# Side-chain changes in a minibinder against a Bradyrhizobium ubiquitin-like protease domain

The starting design is a 69-residue minibinder whose three helices all rest against its target, a Bradyrhizobium protein containing a ubiquitin-like protease family domain.

Target sequence: MHHPRPSPVPGAQIGPSATVASSSHRSGPVLGPTQWLGDEHIQWDYELLAQELQQNHPDLAARTRFVDPLIAQMLRSPFKEVAERALGWVRHDTADFLFLPVSDASDTDRHQRGSHWSLLLVDRRDRGRPVAYHYDSTQGYNDRPAAELAGRLDANLQQAPIRQQQNSYDCGVFVADGTRELVRRLAARRPDLNLNNLVISRQALRDRLGAGVGFN

Starting binder: MSRRKRRRLKRKFRRLMRLLGPPPEIRREEFEEIVEAVEDDEERADRVEDEFDMYIEQLEERRRRRRRR

This is the structural model for those sequences.
């Protein structure tokens, strides 16, 4: 087993942190107290998490990818040409764990923006038998797009337990905090995939997005 | 499909790949394969172009928001 240098993927890594180390200080997109998360909020937090994981657990970081929500959507494209390019980025990657946000956005009507986010964790440590764990804080809502995505990745889909949201706007927060909790457990080498007691905090996410990234 | 449309699809595909940051080893031949896959179906080529436009717009808007501070 070896760790070939991963190819850059959108939103996970563009390369070593030196390519991000500019002299500017940037904050992420603003997130309101009840605003639905857009792909940009999830992607910014995924970039922060990738940097934190690289700093604190570089071996796990090398085997983990946080997939850009737009790439995850492209993997489900009904047009083979688009989907195959997105699959090429995933197929060339040797990571064991992929975290993919799942959107209910239409693949055929560009004016139908998504209304719900859920999370897919692909565990492909066994390359012959990948498993995709689907975490949906509104049970059943994204079953179809999750199944499509798992199928495109040749992974066996399982619905996994997660705390159910009690409002109409926190689904993206469940994705962000669900991802962070699963990463924490992987780093601690705990096999527990049950998120029924997941703690979420919109305010913590807002704080991370607003803190900015200092370079130098 | 016309030579103009073929050239436009190639340009948009290259733009999309730059915005996404694809691996440096992506070859020019792969661009040609995508265009050739839709060459004989103009309606499908139009819909692929619309999908490229959608992703390009979303990625460019994301880049603009990051620059605003």
């Amino acid at each position: 087993m070896h760790h070939p240098r991963p190819s850059p993927v959108p939103g996970a890594q563009i390369g070593p942190s030196a390519t991000v180390a500019s002299s500017s200080h940037r904050s992420g997109p603003v997130l309101g107290p009840t605003q639905w998360l857009g792909d940009e909020h999830i992607q910014w937090d995924y970039e922060l998490l990738a940097q934190e994981l690289q700093q604190n657990h570089p071996d796990l970081a090398a085997r983990t990818r946080f997939v850009d929500p737009l790439i995850a959507q492209m993997l489900r494209s009904p047009f083979k040409e688009v989907a195959e390019r997105a699959l090429g980025w995933v197929r060339h990657d040797t990571a064991d764990f992929l975290f993919l946000p799942v959107s209910d956005a239409s693949d055929t009507d560009r004016h139908q923006r998504g209304s719900h986010w859920s999370l897919l964790l692909v565990d492909r440590r066994d390359r012959g038998r990948p498993v995709a764990y689907h975490y949906d804080s509104t049970q059943g809502y994204n079953d179809r797009p999750a199944a499509e995505l798992a199928g495109r990745l040749d992974a066996n889909l399982q619905q996994a337990p997660i705390r159910q949201q009690q409002n109409s706007y926190d689904c993206g927060v469940f994705v962000a905090d669900g991802t962070r909790e699963l990463v924490r457990r992987l780093a601690a080498r705990r096999p527990d995939l049950n998120l029924n007691n997941l703690v979420i905090s919109r305010q913590a996410l807002r704080d991370r997005l607003g803190a900015g990234v200092g370079f130098n | 499909m016309s030579r103009r449309k073929r050239r436009r699809l190639k340009r948009k595909f290259r733009r999309l790949m730059r915005l996404l940051g694809p691996p440096p080893e992506i070859r020019r031949e792969e661009f040609e394969e995508i265009v050739e896959a839709v060459e004989d179906d103009e309606e499908r080529a139009d819909r692929v172009e619309d999908e490229f436009d959608m992703y390009i717009e979303q990625l460019e808007e994301r880049r603009r928001r990051r620059r605003r501070r």

The binder's first two helices lie around target Glu81, Arg85 and Trp89. Its long third helix runs past target Phe79, Met74 and Leu70, ending in arginines that pair with target Asp39, Glu40, Glu47 and Asp68. However plausible they look, the structures and binding effects here are all computed, and none is measured.

Each variant is built on the current lead, the best design so far.

## 1. P23E/R47D

Binder Pro23, in the loop after helix 1, only grazes target Trp89, while Arg47 in helix 3 rests on target Phe79. When you put P23E/R47D into the binder, predicted affinity falls, so the starting design remains the lead.

Neither acid finds a steady partner, and the binder shifts. Aspartate is probably too short and polar to cover the ring as arginine does, though the loss of proline may also matter.

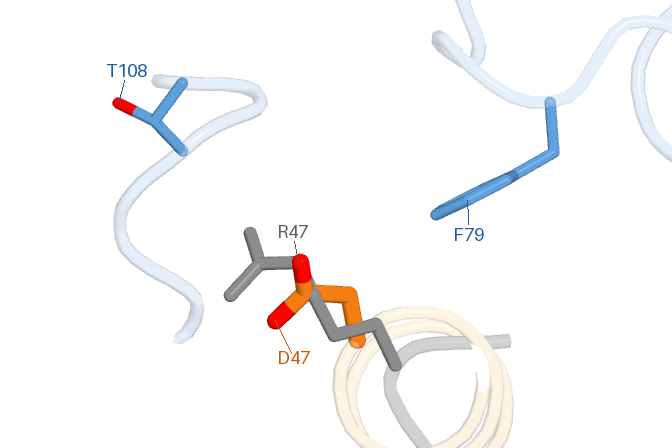
R47D, with the old side chain in gray, the new one in orange, and target Phe79 and Thr108 in blue. Each close-up shows one of several predicted models, with close polar atoms joined by dashes; the text goes by what most predictions agree on, which may be fewer bonds.

## 2. M17S/P22I

Binder Met17 in helix 1 lies against target Trp89, which Pro22 in the binder's loop hardly reaches. Under M17S/P22I, the interface is predicted to become much stronger, and both changes carry forward.

Ile22 now covers that tryptophan, while Ser17 only brushes it. As the binder resettles, its Phe13 and Glu30 also engage the ring, and its Glu33 forms a salt bridge with target Arg85. The pair seems to allow a better fit around the indole, but neither change can be credited alone.

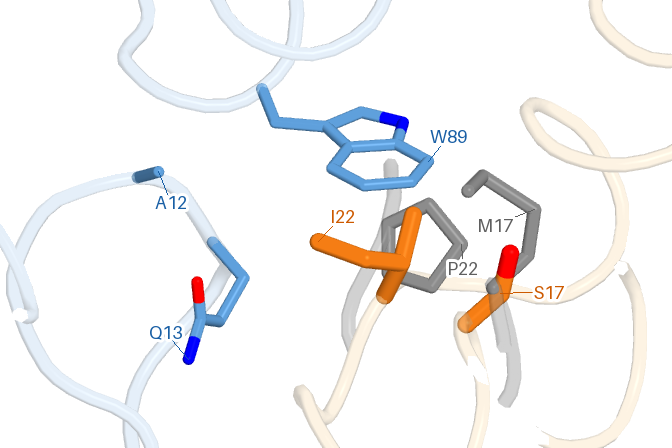
M17S and P22I beside target Ala12, Gln13 and Trp89.

## 3. I22L

Ile22 is the binder loop's contact with target Trp89. The I22L change decreases the binder's computed affinity, so isoleucine stays.

Leucine still touches the ring, but binder Phe13, Leu20 and Glu30 lose their contacts with it. Since the two isomers are similarly hydrophobic, shape is the likely cause: branching nearer the backbone may seat the loop better.

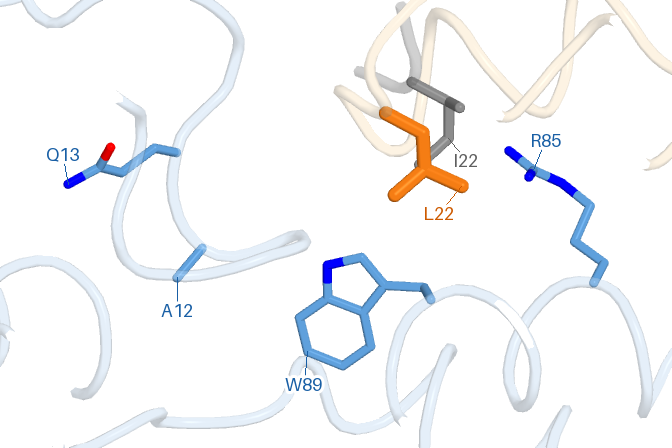
I22L with target Ala12, Gln13, Arg85 and Trp89.

## 4. L20Y/E33Y

Binder Leu20 in helix 1 sits against target Ile71 and Trp89, and Glu33 in helix 2 pairs with target Arg85. With both tyrosines in the binder, predicted affinity falls sharply, and the variant is dropped.

No reliable binding arrangement emerges, so there are no contacts to read. Burying a hydroxyl and giving up a salt bridge are both possible costs.

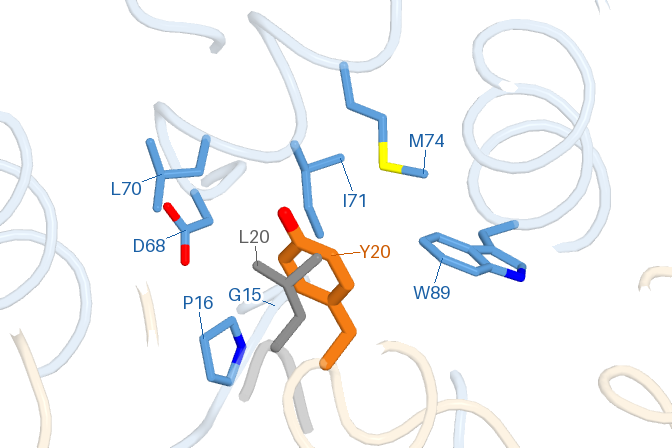
L20Y among target Asp68, Leu70, Ile71, Met74 and Trp89.

## 5. E33K/Y55F

Binder Glu33 pairs with target Arg85, and Tyr55 in helix 3 leans on target Gln73 and Met74. Under E33K/Y55F, the modelled interface becomes much weaker, leaving the lead unchanged.

Phe55 keeps the same neighbors, but Lys33 scarcely meets the arginine, and binder Glu30 loses its hydrogen bond to target Trp89. Turning attraction into repulsion is the natural suspect, although the missing hydroxyl could contribute.

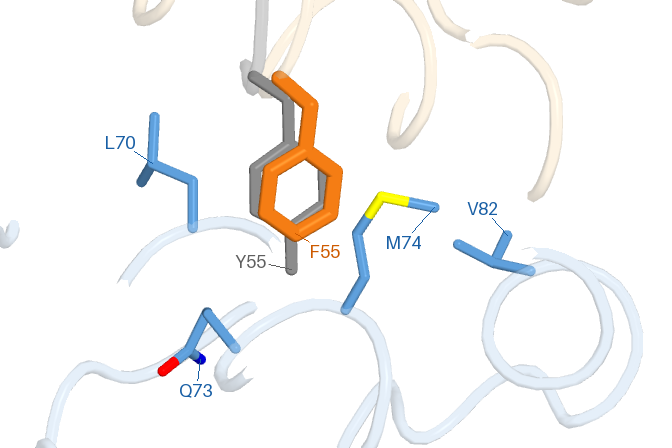
Y55F with target Leu70, Gln73, Met74 and Val82.

## 6. R62Y

Binder Arg62 in helix 3 forms salt bridges with target Asp39 and Asp68 and touches target Glu40, Gln43 and Leu70. The R62Y change greatly decreases expected affinity, so arginine stays.

The variant cannot be placed on the target with confidence. This acidic patch probably needs a long, positive side chain, and a neutral ring cannot replace those charge pairs.

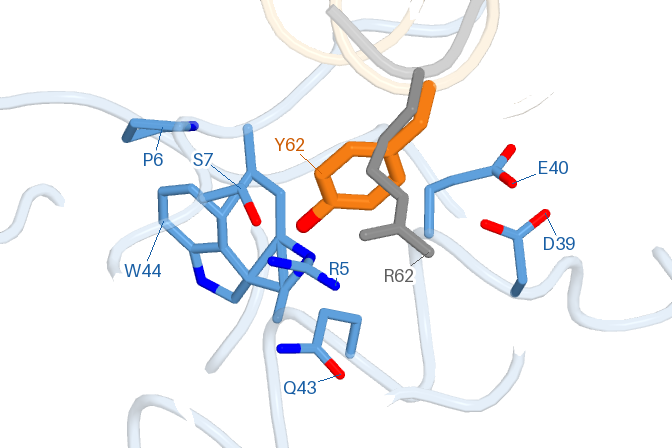
R62Y laid onto the earlier design's pose, near target Asp39, Glu40, Gln43 and Trp44.

## 7. L20M/V48L/L59I

Binder Leu20 touches target Ile71 and Trp89, while Val48 and Leu59 in helix 3 meet target Phe79 and Leu70, respectively. When you make all three changes, computed affinity drops steeply, and none is kept.

Met20 misses the tryptophan, while the other contacts at these positions survive. That loss may matter, but it hardly explains so large an effect from conservative swaps.

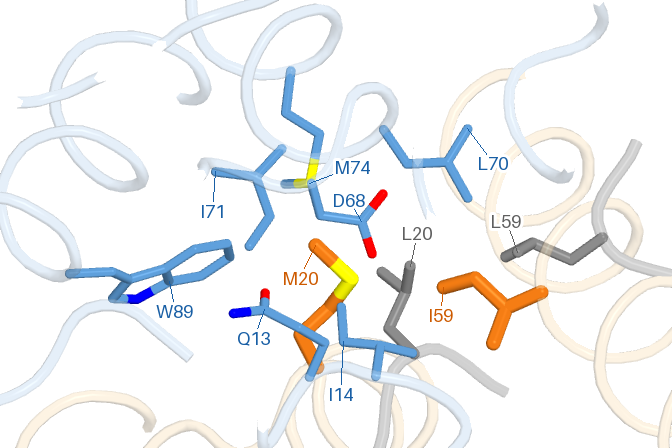
L20M and L59I with target Leu70, Ile71, Met74 and Trp89.

## 8. I26L

Binder Ile26 in helix 2 has no lasting contact with the target. Under I26L, the interface is expected to become stronger, and this variant becomes the current lead.

Leu26 reaches target Trp89 and Arg91. In the adjusted pose, binder Phe13 regains target Arg85, and binder Asp50 pairs with target Arg110. Leucine branches farther from the backbone, which apparently suits this site, although the same swap is unfavorable at binder position 22.

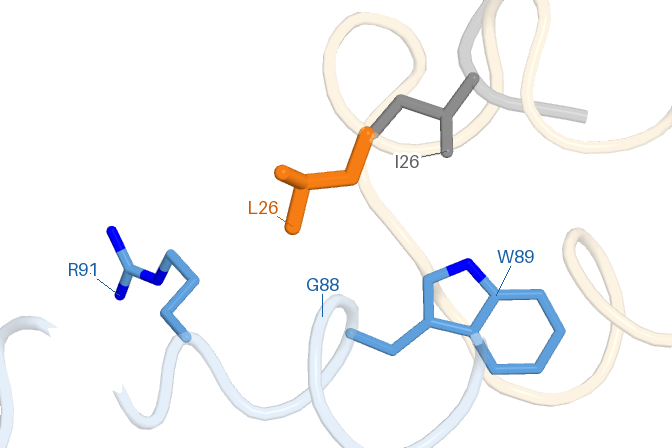
I26L beside target Gly88, Trp89 and Arg91.

## 9. R47V/R62V/R69H

Binder Arg47 rests on target Phe79, binder Arg62 bridges target Asp39 and Asp68, and the binder's terminal Arg69 skims target Ser27 and Val30. When you replace all three, predicted affinity falls a long way, so the arginines remain.

Val47 has no steady partner, and Val62 ends up against target Leu70, Ile71 and Trp89, away from its former site. Together with R62Y, this suggests that Arg62 helps hold helix 3 in register.

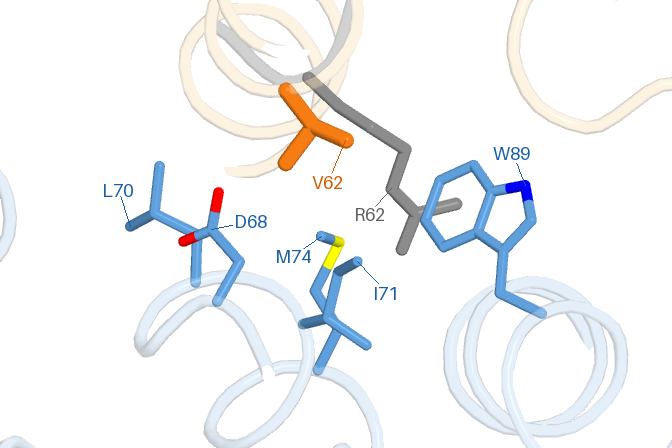
R62V, with the old binder laid onto the new pose, near target Asp68, Leu70, Ile71 and Trp89.

## 10. Q58Y/R63Y/R65F

In binder helix 3, Gln58 touches target Leu70, Arg63 has no steady partner, and Arg65 forms a salt bridge with target Glu40. Under Q58Y/R63Y/R65F, the modelled interface becomes neither clearly stronger nor weaker, and the lead stands.

Tyr58 adds contacts with target Arg110 and Arg113, including a hydrogen bond to the former's backbone. Phe65 still touches the glutamate but cannot pair with its charge. Gains and losses plausibly cancel.

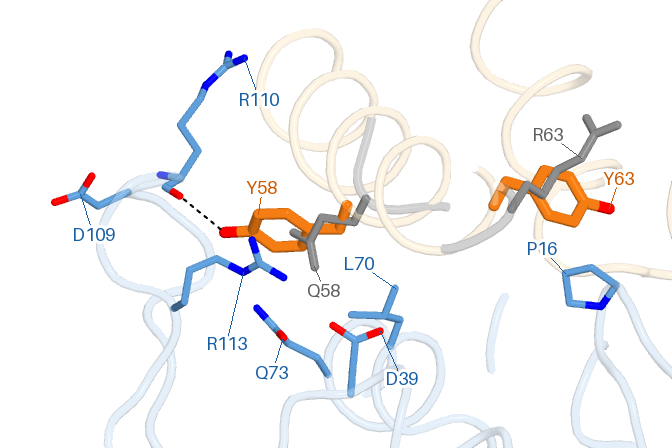
Q58Y and R63Y with target Pro16, Leu70, Arg110 and Arg113.

## 11. E51I/R66K

In binder helix 3, Glu51 hydrogen-bonds to target Ser77 and touches target Phe79, while Arg66 lies on target Trp44 and pairs with target Glu47. The E51I/R66K changes leave predicted affinity about the same and are not carried forward.

Lys66 preserves both of arginine's interactions. Ile51 gives up the hydrogen bond but adds packing against target Val82 and Asp107, which may compensate.

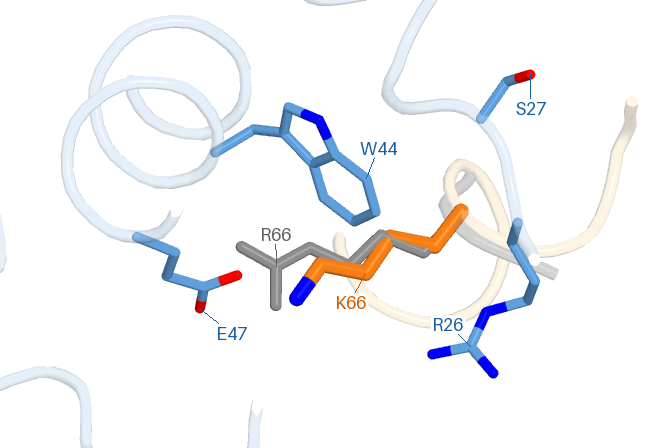
R66K, with the old binder laid onto the new pose, near target Trp44 and Glu47.

## 12. M54W

Binder Met54 in helix 3 lies against target Arg110. When you put M54W into the binder, computed affinity falls sharply, and the current lead is retained.

Trp54 keeps that neighbor, but the binder moves, and its Phe13, Ser17 and Leu20 all come off target Trp89. The extra bulk seems to disturb packing well beyond its own site.

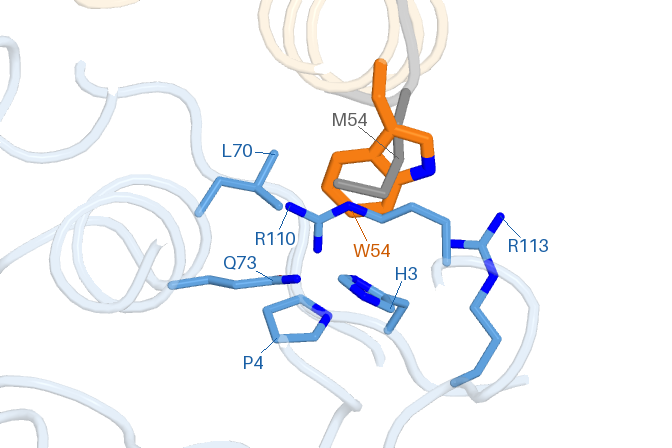
M54W with target Leu70, Gln73, Arg110 and Arg113.

## 13. L20F/I34L/M54W

Binder Leu20 touches target Ile71 and Trp89, Ile34 in helix 2 touches target Glu81, and binder Met54 meets target Arg110. Under L20F/I34L/M54W, the interface is predicted to become stronger, and all three changes join the lead.

Phe20 keeps leucine's partners, adds target Asp68 and Leu70, and makes a backbone-to-backbone hydrogen bond with target Gly15. Leu34 moves to target Arg85, Trp54 stays on target Arg110, and the binder's loop settles against target Gln13 and Ile14. Since M54W alone is unfavorable, one or both companions probably support a pose that accommodates it.

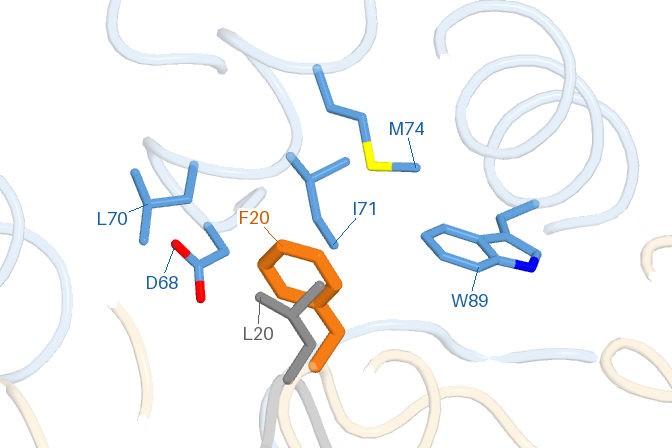
L20F among target Asp68, Leu70, Ile71, Met74 and Trp89.

## 14. F20K/P23S/L34W

Binder Phe20 covers target Leu70, Ile71 and Trp89, binder Pro23 rests on target Gln13 and Ile14, and binder Leu34 meets target Arg85. The F20K/P23S/L34W changes greatly decrease modelled affinity and are discarded.

Lys20 gains a salt bridge with target Asp68, but Ser23 has no steady contact, binder Ile22 leaves target Ile14, and Trp34 turns to target Glu81. The new charge pair apparently cannot repay the lost packing.

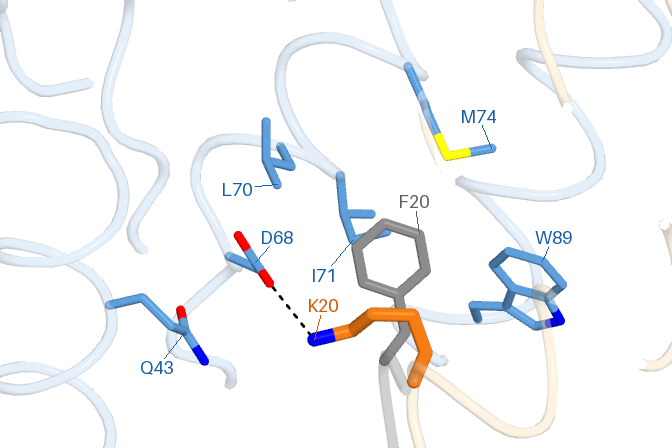
F20K with target Asp68, Leu70, Ile71 and Trp89.

## 15. E30Y/R47Y

Binder Glu30 in helix 2 holds target Arg85 through a salt bridge and a backbone hydrogen bond, and touches target Gly88. Binder Arg47 rests on target Phe79. When you put tyrosine at both positions, expected affinity falls, so neither is kept.

Tyr47 retains its contact. Tyr30 adds target Trp89 and a hydrogen bond to the backbone of target Gly88, but loses the salt bridge, which may be worth more.

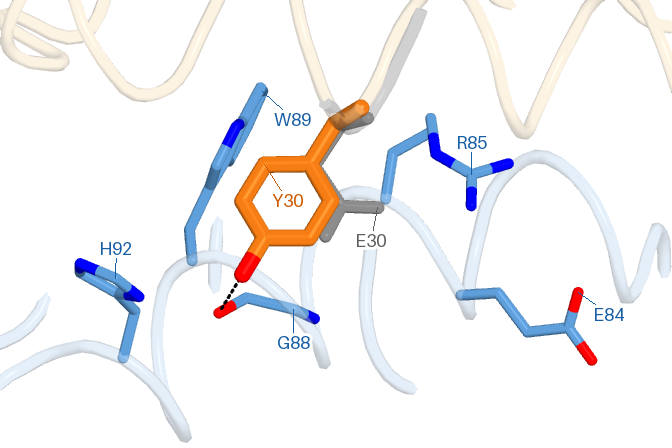
E30Y beside target Arg85, Gly88, Trp89 and His92.

## 16. E33K/L59K

Binder Glu33 pairs with target Arg85, and binder Leu59 sits on target Leu70. Under E33K/L59K, the computed interface becomes weaker, and the lead is unchanged.

Lys59 keeps its neighbor and pairs with target Asp68, but Lys33 makes little contact, and binder Phe20 slips off target Trp89. The charge reversal is again suspect, though again it is not isolated.

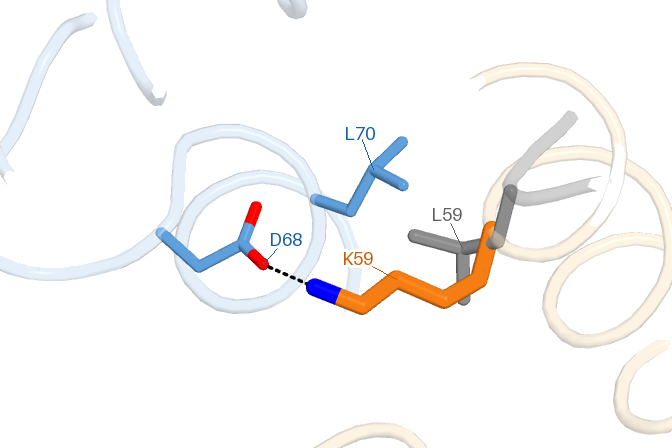
L59K with target Asp68 and Leu70.

## 17. Q58R

In the current lead, binder Gln58 only brushes target Leu70. The Q58R change does not appreciably alter predicted affinity, so glutamine stays.

Arg58 forms salt bridges with target Asp39 and Glu40, but also sits close to target Arg113. Repulsion from that like charge may offset the gain.

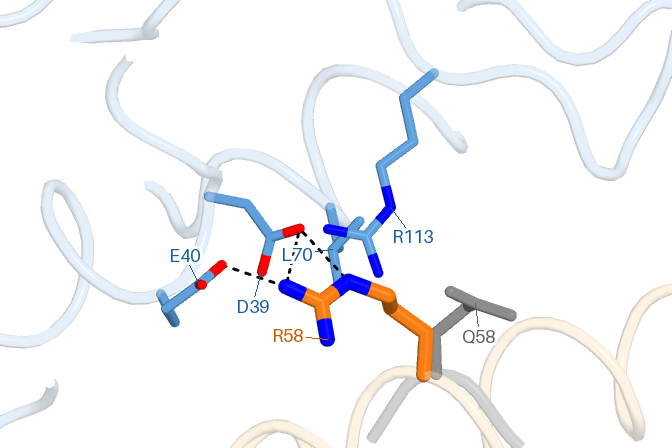
Q58R among target Asp39, Glu40, Leu70 and Arg113.

## What this target wants from a binder

The best design is variant 13, which carries M17S/L20F/P22I/I26L/I34L/M54W and is predicted to bind far better than the start.

Final binder: MSRRKRRRLKRKFRRLSRLFGIPPELRREEFEELVEAVEDDEERADRVEDEFDWYIEQLEERRRRRRRR

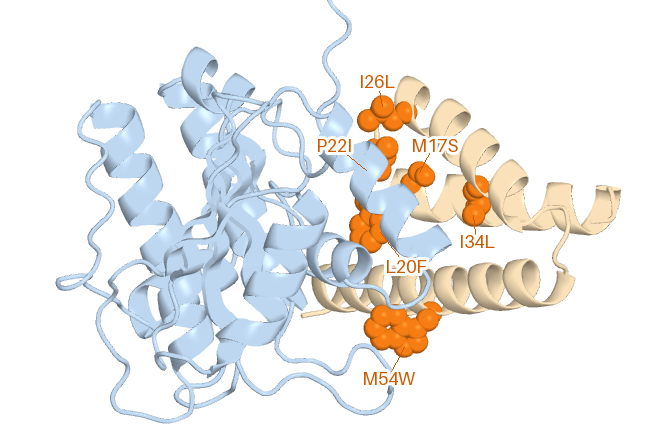
The final complex, with the target in pale blue, the binder in pale orange, and side chains that differ from the start as orange spheres.

The predictions favor well-fitted hydrophobic side chains around target Trp89, supplied by binder Phe13, Phe20, Ile22 and Leu26. Shape matters here: single changes favor isoleucine over leucine at 22 and the reverse at 26. Variants with tyrosine, methionine or lysine at binder position 20 all fare poorly, though each carries other changes. Along helix 3, the best model keeps binder Arg47 on target Phe79, and binder Tyr55 and Leu59 over the target's Leu70 and Met74 patch.

They also favor matched charges in two places. Binder Glu30 and Glu33 meet target Arg85, while binder Arg62, Arg65 and Arg66 meet target Asp39, Glu40, Glu47 and Asp68. The case for Arg62 is the clearest, whereas binder positions 51, 58, 63, 65 and 66 tolerate the replacements tried.

The predictions argue against removing the charge at binder position 62, facing target Arg85 with lysine, or trading hydrophobic packing for an extra salt bridge. They also advise caution with bulk at binder position 54, where tryptophan is unfavorable alone but accommodated alongside L20F/I34L.